The target is a bacterial transglutaminase-like domain-containing protein: MRVILFVMCCIFMPPLTAQQSDFKNIDFTQADQIAQRHQGAALYNIPLLAHNLTFQLDTEVEKFRAIYYWVTHNIENDANLVDKNEYRQKKYKATPERLAQWNKTFKREVFNKLRAEKKTLCTGYAFLIQTLAQQSGLDCNIINGYGLANKSRFKNLDAPNHSWNTVKLNGKWYVCDATWSSGYTDETGIFVYDYDDRYFLMEVEEFGKSHLVGEMGVEW

The starting design is a 64-residue minibinder: MSEELIREVIEEAKEIVKEINSIEYAIFYDEKSEFLRKNGFSSDEIRRIFKEVYSVLRERIVFD

Co-folded model of the target and the binder:
């Protein structure tokens, strides 16, 4: 009876409003400067990088900001990995065992390239953000779903085509998209850094205009 | 957990999900799965709950 009443009470809680302006009184200058001082740091020792980015910062949001700023300024979106993923996911959509086998091999390729070259796609960005955040004592999840800005590249929206993060800050969950914050791929297929702060802890309603969630609880 | 409790959680969650957008759902999932786990729900029970609950959101998602 007590568990039933408590569960029902939590289920009826109103939708959360979570947004960047919740932190308008926090100065991110120190976090951004720390991230800048660690430009080019190796990814072979993630716990060390997480420590170096965050140990001097007092608040969860500053810790997450240093991680986010570092990732968005040190990692490149790799158009070749993006195209490879899109092609093979469409090709094997109707053959689940072949897709699962391909995904296993591809995940290893993505991780190896991220470590060696700091190049990846949305799933690698989301993974790195989550891993660095978790090493720093922050709750951070990967969300798989759909990015509407990339809609024309997929042609088929039945399968998830994008990944981003949620992060728990001061007991509240926020959204972010480090891939879209980092920059863009130009018309020749070359990545260009062009930091966009809008996707850092963006307002949920606004974020939902360009992002749709897939089924939760599925591994990347 | 009892089947009666699991069904009650599913039906109440379905009502919430009818009124929220896709990103609010992701936050709802994060919050409520953690809460359920802390209150003795198994991973299989949580997966079962949210599989049914997600179907409500999926049916009304507009991709444009």
């Amino acid at each position: 009876m007590r568990v039933i009443l408590f569960v029902m009470c939590c289920i009826f809680m109103p939708p959360l409003t979570a947004q960047q302006s919740d932190f308008k009184n926090i100065d991110f200058t120190q976090a951004d400067q720390i991230a800048q001082r660690h430009q080019g740091a190796a990814l072979y020792n993630i716990p060390l990088l997480a420590h170096n980015l965050t140990f001097q910062l007092d608040t969860e949001v500053e810790k997450f900001r240093a991680i986010y700023y570092w990732v968005t300024h040190n990692i490149e979106n790799d158009a070749n990995l993006v195209d490879k993923n899109e092609y093979r996911q469409k090709k094997y959509k109707a053959t689940p065992e072949r897709l699962a086998q391909w995904n296993k091999t591809f995940k290893r390729e993505v991780f190896n390239k991220l470590r060696a070259e700091k190049k990846t796609l949305c799933t690698g960005y989301a993974f790195l953000i989550q891993t660095l955040a978790q090493q720093s004592g922050l709750d951070c999840n990967i969300i798989n779903g759909y990015g509407l800005a990339n809609k024309s590249r997929f042609k088929n929206l039945d399968a998830p085509n994008h990944s981003w993060n949620t992060v728990k800050l001061n007991g509240k969950w926020y959204v972010c998209d480090a891939t879209w914050s980092s920059g863009y791929t130009d018309e020749t297929g070359i990545f260009v850094y062009d930091y966009d702060d809008r996707y850092f802890l963006m307002e949920v309603e606004e974020f939902g205009k360009s992002h749709l969630v897939g089924e939760m609880g599925v591994e990347w | 957990m009892s089947e009666e409790l699991i069904r009650e959680v599913i039906e109440e969650a379905k009502e919430i999900v009818k009124e929220i957008n896709s990103i609010e759902y992701a936050i709802f999932y994060d919050e409520k799965s953690e809460f359920l786990r802390k209150n003795g729900f198994s991973s299989d029970e949580i997966r079962r709950i949210f599989k049914e609950v997600y179907s409500v959101l999926r049916e009304r998602i507009v991709f444009d």

At the outset, the binder's second helix lies across target strands bearing N141, T166 and W173, a hydrophobic helical patch around V204 and F207, and a loop containing L212 and V213. The binder also touches the target's greasy N-terminal segment. All structures and binding effects here are computed, with none measured in a laboratory. Each trial alters the best design so far, the incumbent, and its substitutions carry forward only if the variant replaces it.

Problem: What do L5D, in the binder's first helix, and F41Y, in a loop, do together?

Solution: They are predicted to weaken binding. Binder L5 only grazes target V3, and F41 has no lasting partner. The variant cannot be placed reliably, and the sparse original contacts do not explain why.

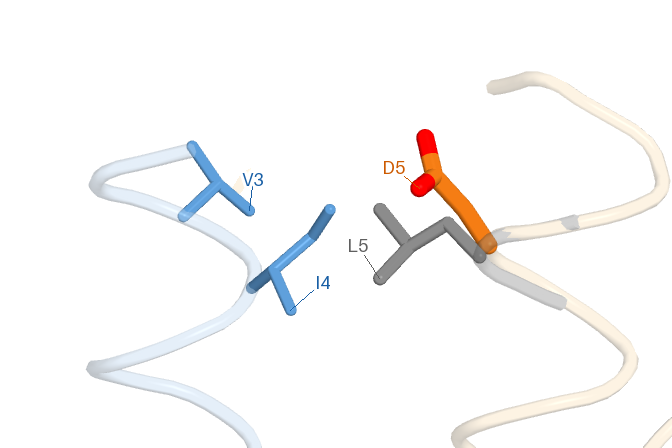
L5D overlaid on the earlier pose, with the old side chain gray, the new one orange, and target V3 and I4 blue. Only one of the repeated predictions is pictured each time, with dashes for its possible hydrogen bonds; a bond that most other predictions lack is treated as absent in the text.

Problem: How does K32M, which removes a charge from the second helix, fare?

Solution: It is disfavored by the calculation. The lysine brushes target C10 and I11. Methionine might seem suited to such nonpolar neighbors, but no dependable complex emerges, leaving the cause open.

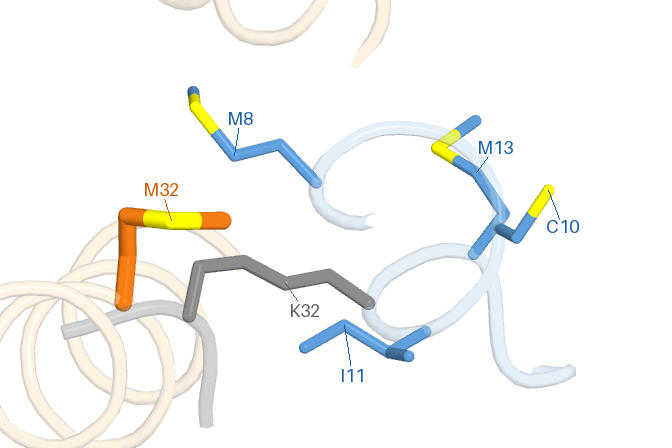
K32M beside target C10 and I11.

Problem: What follows from I23V, which trims a carbon near the start of the second helix?

Solution: It is predicted to weaken binding greatly. The isoleucine rests against target V204, F207, G208 and H211. With the variant's placement uncertain, the contacts cannot say whether size, shape or something else is responsible.

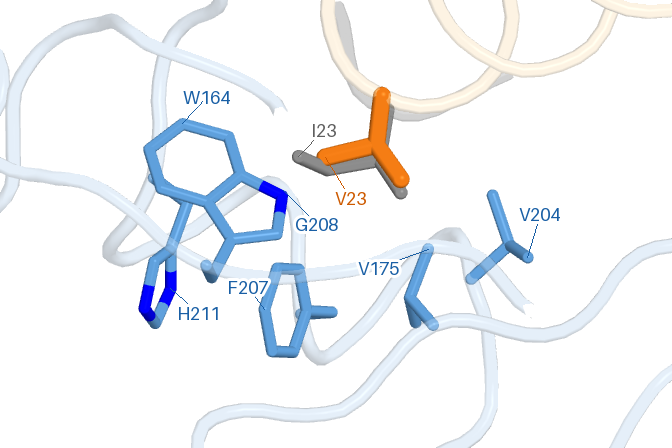
I23V among target V204, F207, G208 and H211.

Problem: What happens when E24I and Y25G in the second helix join Y54L in the third?

Solution: The variant is far less likely to bind, by the model, and has no reliable pose. In the incumbent, E24 meets target P15, Y25 covers target V213 and M216, and Y54 hydrogen-bonds to the V213 backbone. Losing aromatic packing and that hydroxyl could matter, but no substitution is isolated.

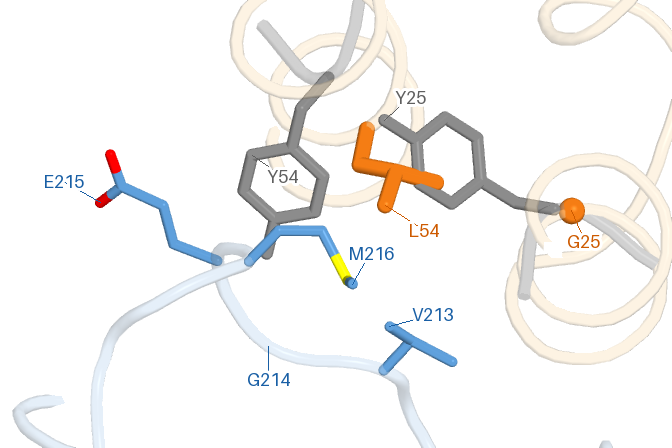
Y54L and Y25G near target V213, G214, E215 and M216.

Problem: What does F35M, in the second helix, do?

Solution: It is predicted to be very damaging. The phenylalanine lies against target F6, V7 and C10. A flexible chain may replace a flat ring poorly here, though there is no trustworthy pose to confirm this.

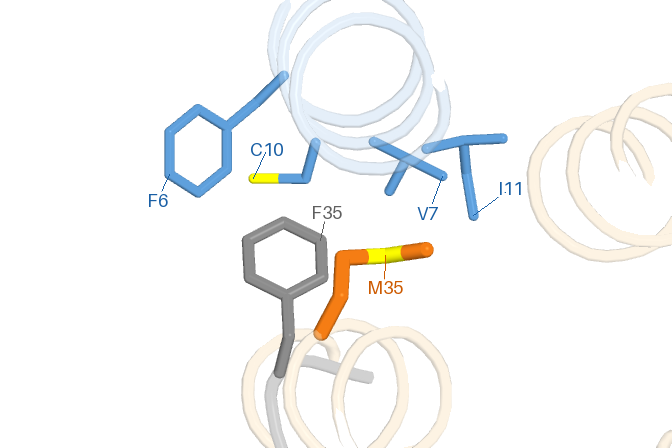
F35M overlaid on the earlier pose, by target F6, V7 and C10.

Problem: How do S22G and E31D in the second helix fare with R58K in the third?

Solution: They are strongly disfavored by the calculation. Binder S22 hydrogen-bonds to the target's V213 backbone, E31 leans on target W173, and R58 hydrogen-bonds to target Y146. Shorter side chains may forfeit these contacts, but the variant's position is unresolved and blame cannot be divided.

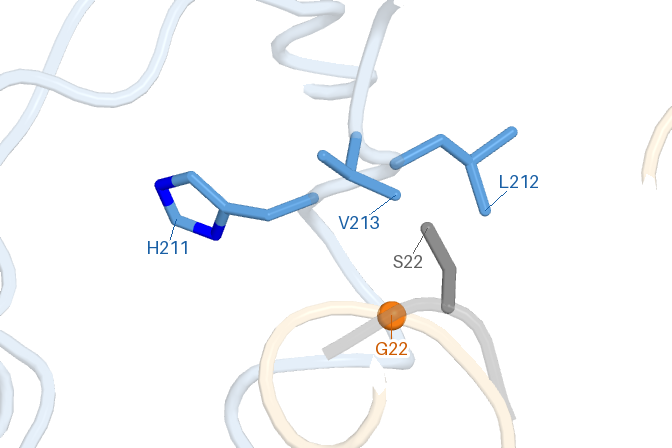
S22G overlaid on the earlier pose, by target H211, L212 and V213.

Problem: What is the effect of I20F, in the loop before the second helix?

Solution: It is predicted to weaken binding, so the starting design remains the incumbent. Binder I20 has no persistent target contact and the variant docks uncertainly, so the interface offers no explanation.

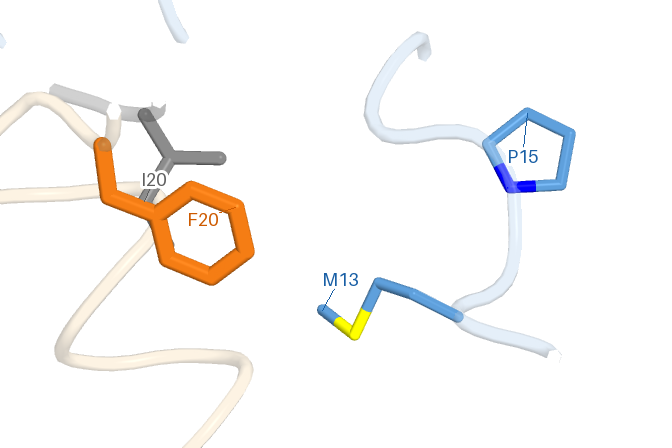
I20F near target M13 and P15.

Problem: What happens with D30Q, midway along the second helix?

Solution: It is predicted to strengthen binding and is kept. Glutamine preserves the aspartate's hydrogen bonds to target N141 and T166 and its contact with W173, while adding packing against T166 and V218. A longer, neutral side chain probably suits this partly polar, partly hydrophobic surface.

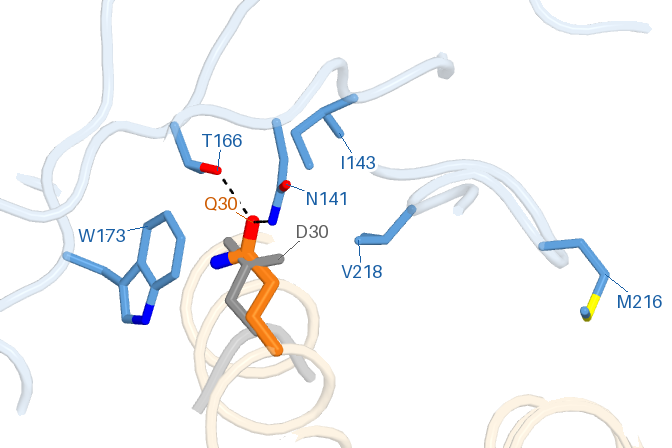
D30Q with target N141, T166, W173 and V218.

Problem: How does F28L, in the same helix, compare with this incumbent?

Solution: It is much less likely to bind, by the model. The phenylalanine presses against target M13, whereas the leucine variant finds no convincing placement. The ring's broad surface may be what is missed.

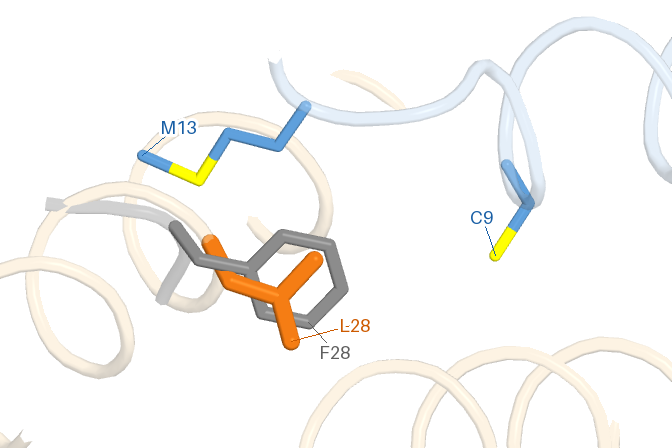
F28L overlaid on the earlier pose, near target C9 and M13.

Problem: What comes of pairing S22P with S43K, in the third helix?

Solution: The pair is predicted to be damaging. The binder shifts, and proline, which lacks a hydrogen-bond donor, loses serine's bond to the target's V213 backbone and its packing against L212. Binder position 43 has no stable contact either way, making proline the likelier, though unproven, cause.

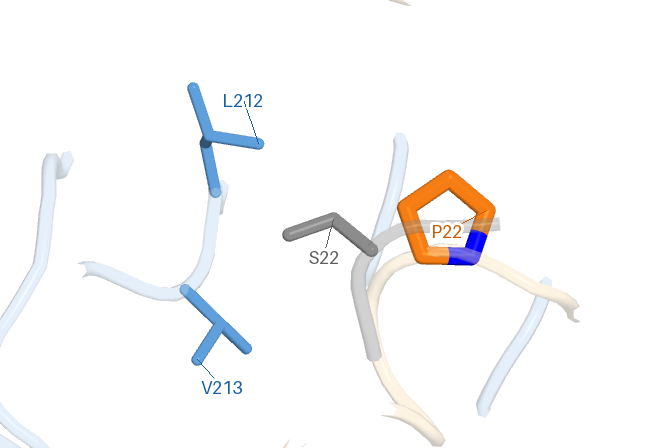
S22P beside target L212 and V213.

Problem: What does L5K do in the first helix?

Solution: It is predicted to be advantageous and joins the incumbent. Neither side chain holds a target contact. The pose moves, bringing binder I23 against target G208 and binder E24 against target P14, so the benefit appears indirect.

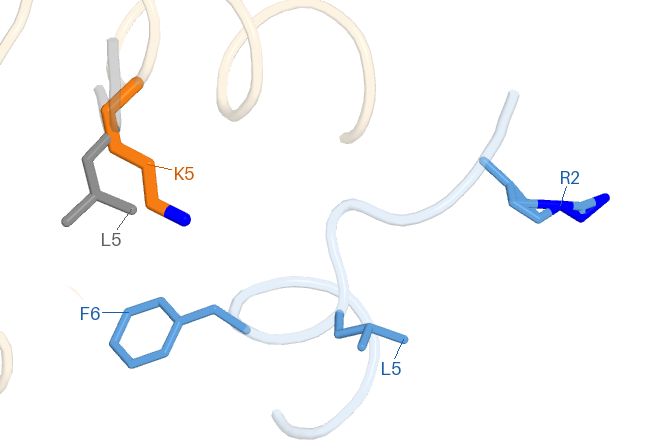
Binder L5K near target R2, L5 and F6.

Problem: How does E12Q, in the first helix, fare with E24R and Q30A?

Solution: The combination is predicted to weaken binding sharply. In a shifted pose, binder R24 gains a salt bridge to target E205, and position 12 loses a marginal contact with target M8. Alanine still touches target W173 but cannot hydrogen-bond to N141 and T166, a plausible cost that this trial does not isolate.

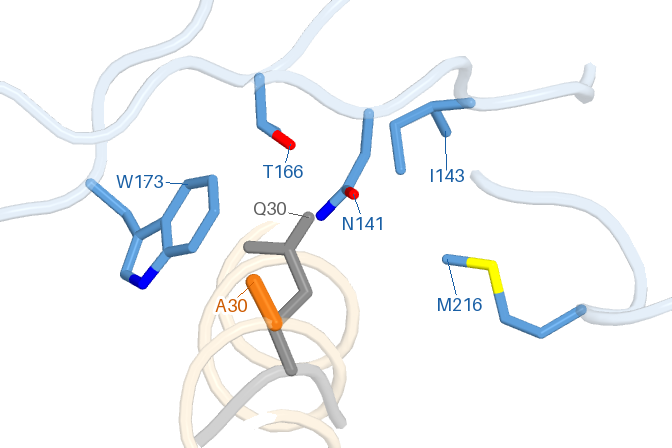
Q30A facing target N141, T166 and W173.

Problem: What results from E24Q and A26V, in the second helix, together with S43K?

Solution: The variant is favored by the calculation, and all three carry forward. As the binder repositions, V26 reaches target I143, V213 and V218, where alanine met M216. Binder K43 now lies against target W220, while Q24 only skims target P15 and V204. Fuller hydrophobic packing may explain the gain, but the credit belongs to the set.

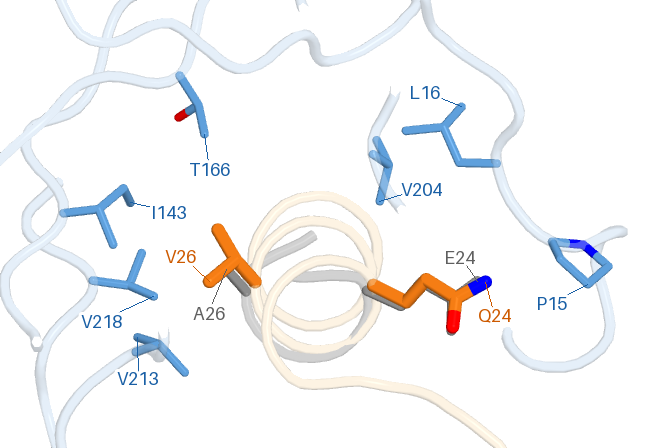
A26V and E24Q with target P15, I143, V204, V213 and V218.

Problem: What do K32N, F35L and R37V do, late in the second helix?

Solution: They make the design less likely to bind, by the model. Binder position 32 moves from target C10 to I11 and F12, position 35 moves from target F6 to I11, and V37 settles against target W220. Each finds a partner, so the contacts do not account for the decline.

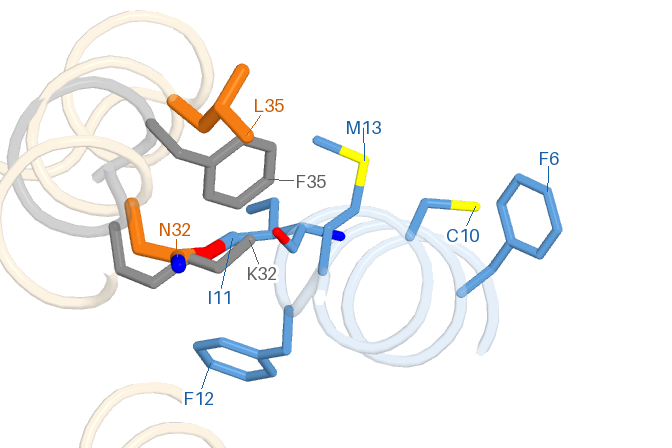
K32N and F35L near target F6, C10, I11 and F12.

Problem: How do Y25V and R37I fare with F63L, in the binder's tail?

Solution: They are predicted to be highly damaging. The pose changes, position 25 gives up target V213, and I37 has no regular partner. Leucine loses the phenylalanine's hold on target F154, K155 and L157. Either lost ring could contribute.

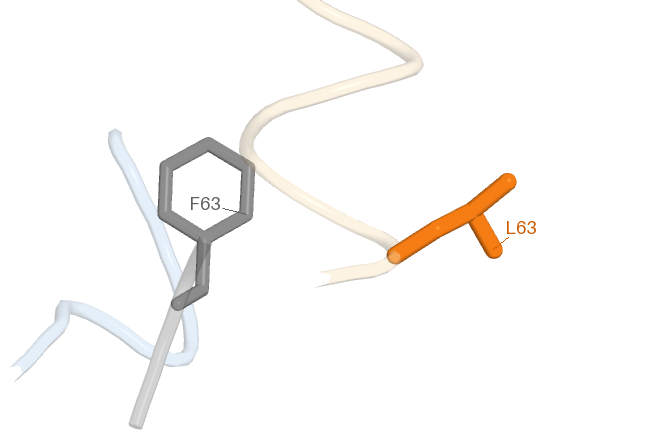
F63L with the old binder overlaid on the new pose and no target residue close enough to draw.

Problem: What happens when Y29G removes a ring from the second helix?

Solution: It is predicted to be tolerated, with essentially no change, and the incumbent stays. The tyrosine's packing against target V218 and W220 largely disappears, but binder Y25, R47 and F50 now meet W220, which may compensate.

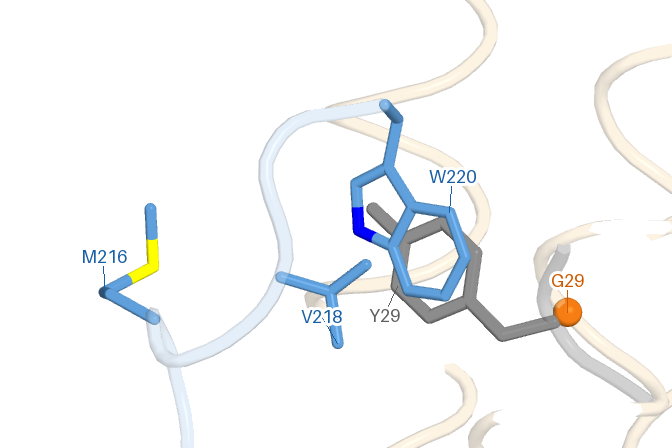
Y29G near target M216, V218 and W220.

Problem: What if Y29G is combined with I23A?

Solution: The pair is predicted to strengthen binding, and both are kept. Alanine retains target V204 and F207 while releasing G208 and H211. Binder N21 now touches G208 and hydrogen-bonds to the target's E205 backbone, and binder Q24 bonds to the target's L16 backbone. Since Y29G alone is neutral, I23A appears decisive in this setting, perhaps by letting its neighbors approach. Valine's earlier failure may reflect its branching, less favorable in a helix, or the different surrounding sequence.

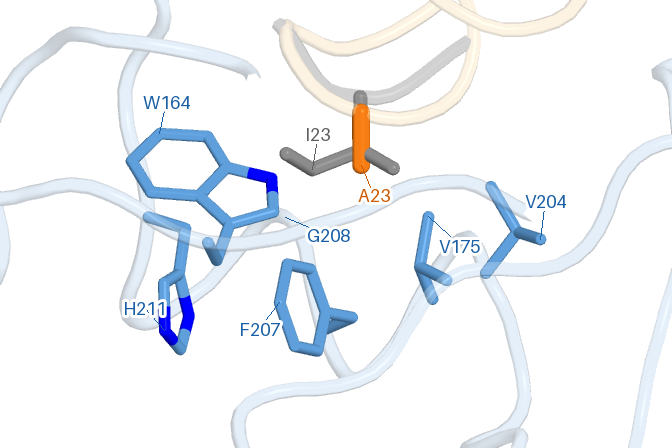
I23A among target V204, F207, G208 and H211.

Problem: What follows from A23R together with D64E, at the binder's C-terminus?

Solution: The variant is heavily disfavored by the calculation. Arginine touches target V204 and G208 but loses F207, the binder shifts, and its N21 and Q24 lose their bonds to the target backbone. Binder E64 leaves target K155 and merely grazes K151. A bulky charge probably suits the hydrophobic patch poorly, although D64E may share the blame.

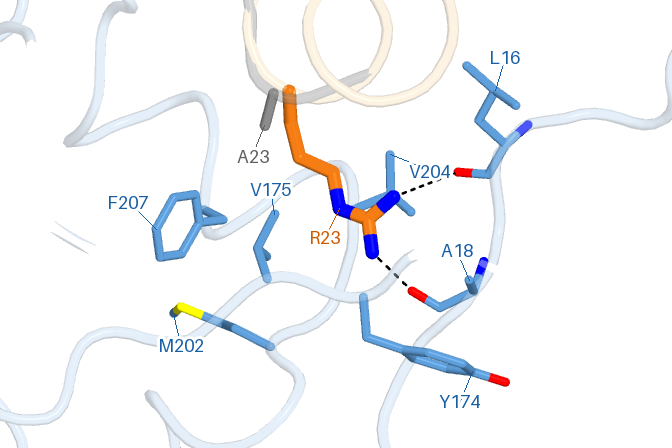
A23R near target L16, V175, V204 and F207.

The best design carries L5K, I23A, E24Q, A26V, Y29G, D30Q and S43K. It has a confidently predicted interface and is far more likely to bind than the start, by the model: MSEEKIREVIEEAKEIVKEINSAQYVIFGQEKSEFLRKNGFSKDEIRRIFKEVYSVLRERIVFD

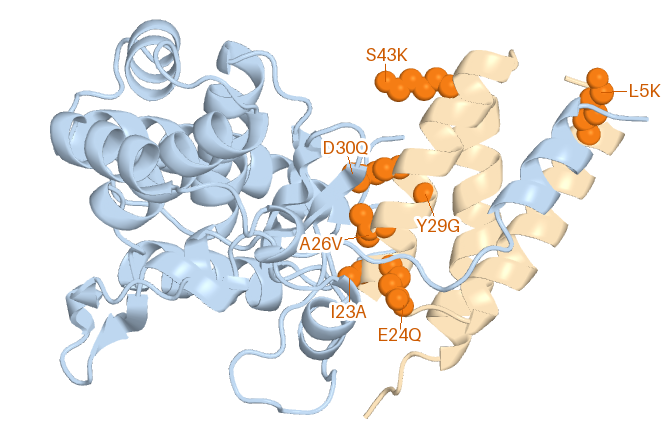
The final complex, with the target pale blue, the binder pale orange and side chains that differ from the start as orange spheres.

The predictions favor an interface carried by the binder's second helix. They prefer a small side chain at 23 against target V204 and F207, at least alongside G29, and a long, neutral hydrogen-bonding one at 30 for target N141 and T166. Between these, the favored design sets hydrophobic V26 against target I143, V213 and V218, and I27 against target W173. Binder S22 and Y54 supply hydrogen bonds to the target's V213 backbone, while binder Y25, K43, I46, R47 and F50 gather around target W220, with K43 and R47 also pairing with target E219. Lysine is favored at binder position 5 without any direct contact.

The calculations disfavor I23V and replacing the binder's rings at 28 and 35. With less certainty, because the substitutions come in groups, they also advise against arginine at 23, alanine at 30, glycine or proline at 22, and losing the aromatics at 25, 54 and 63.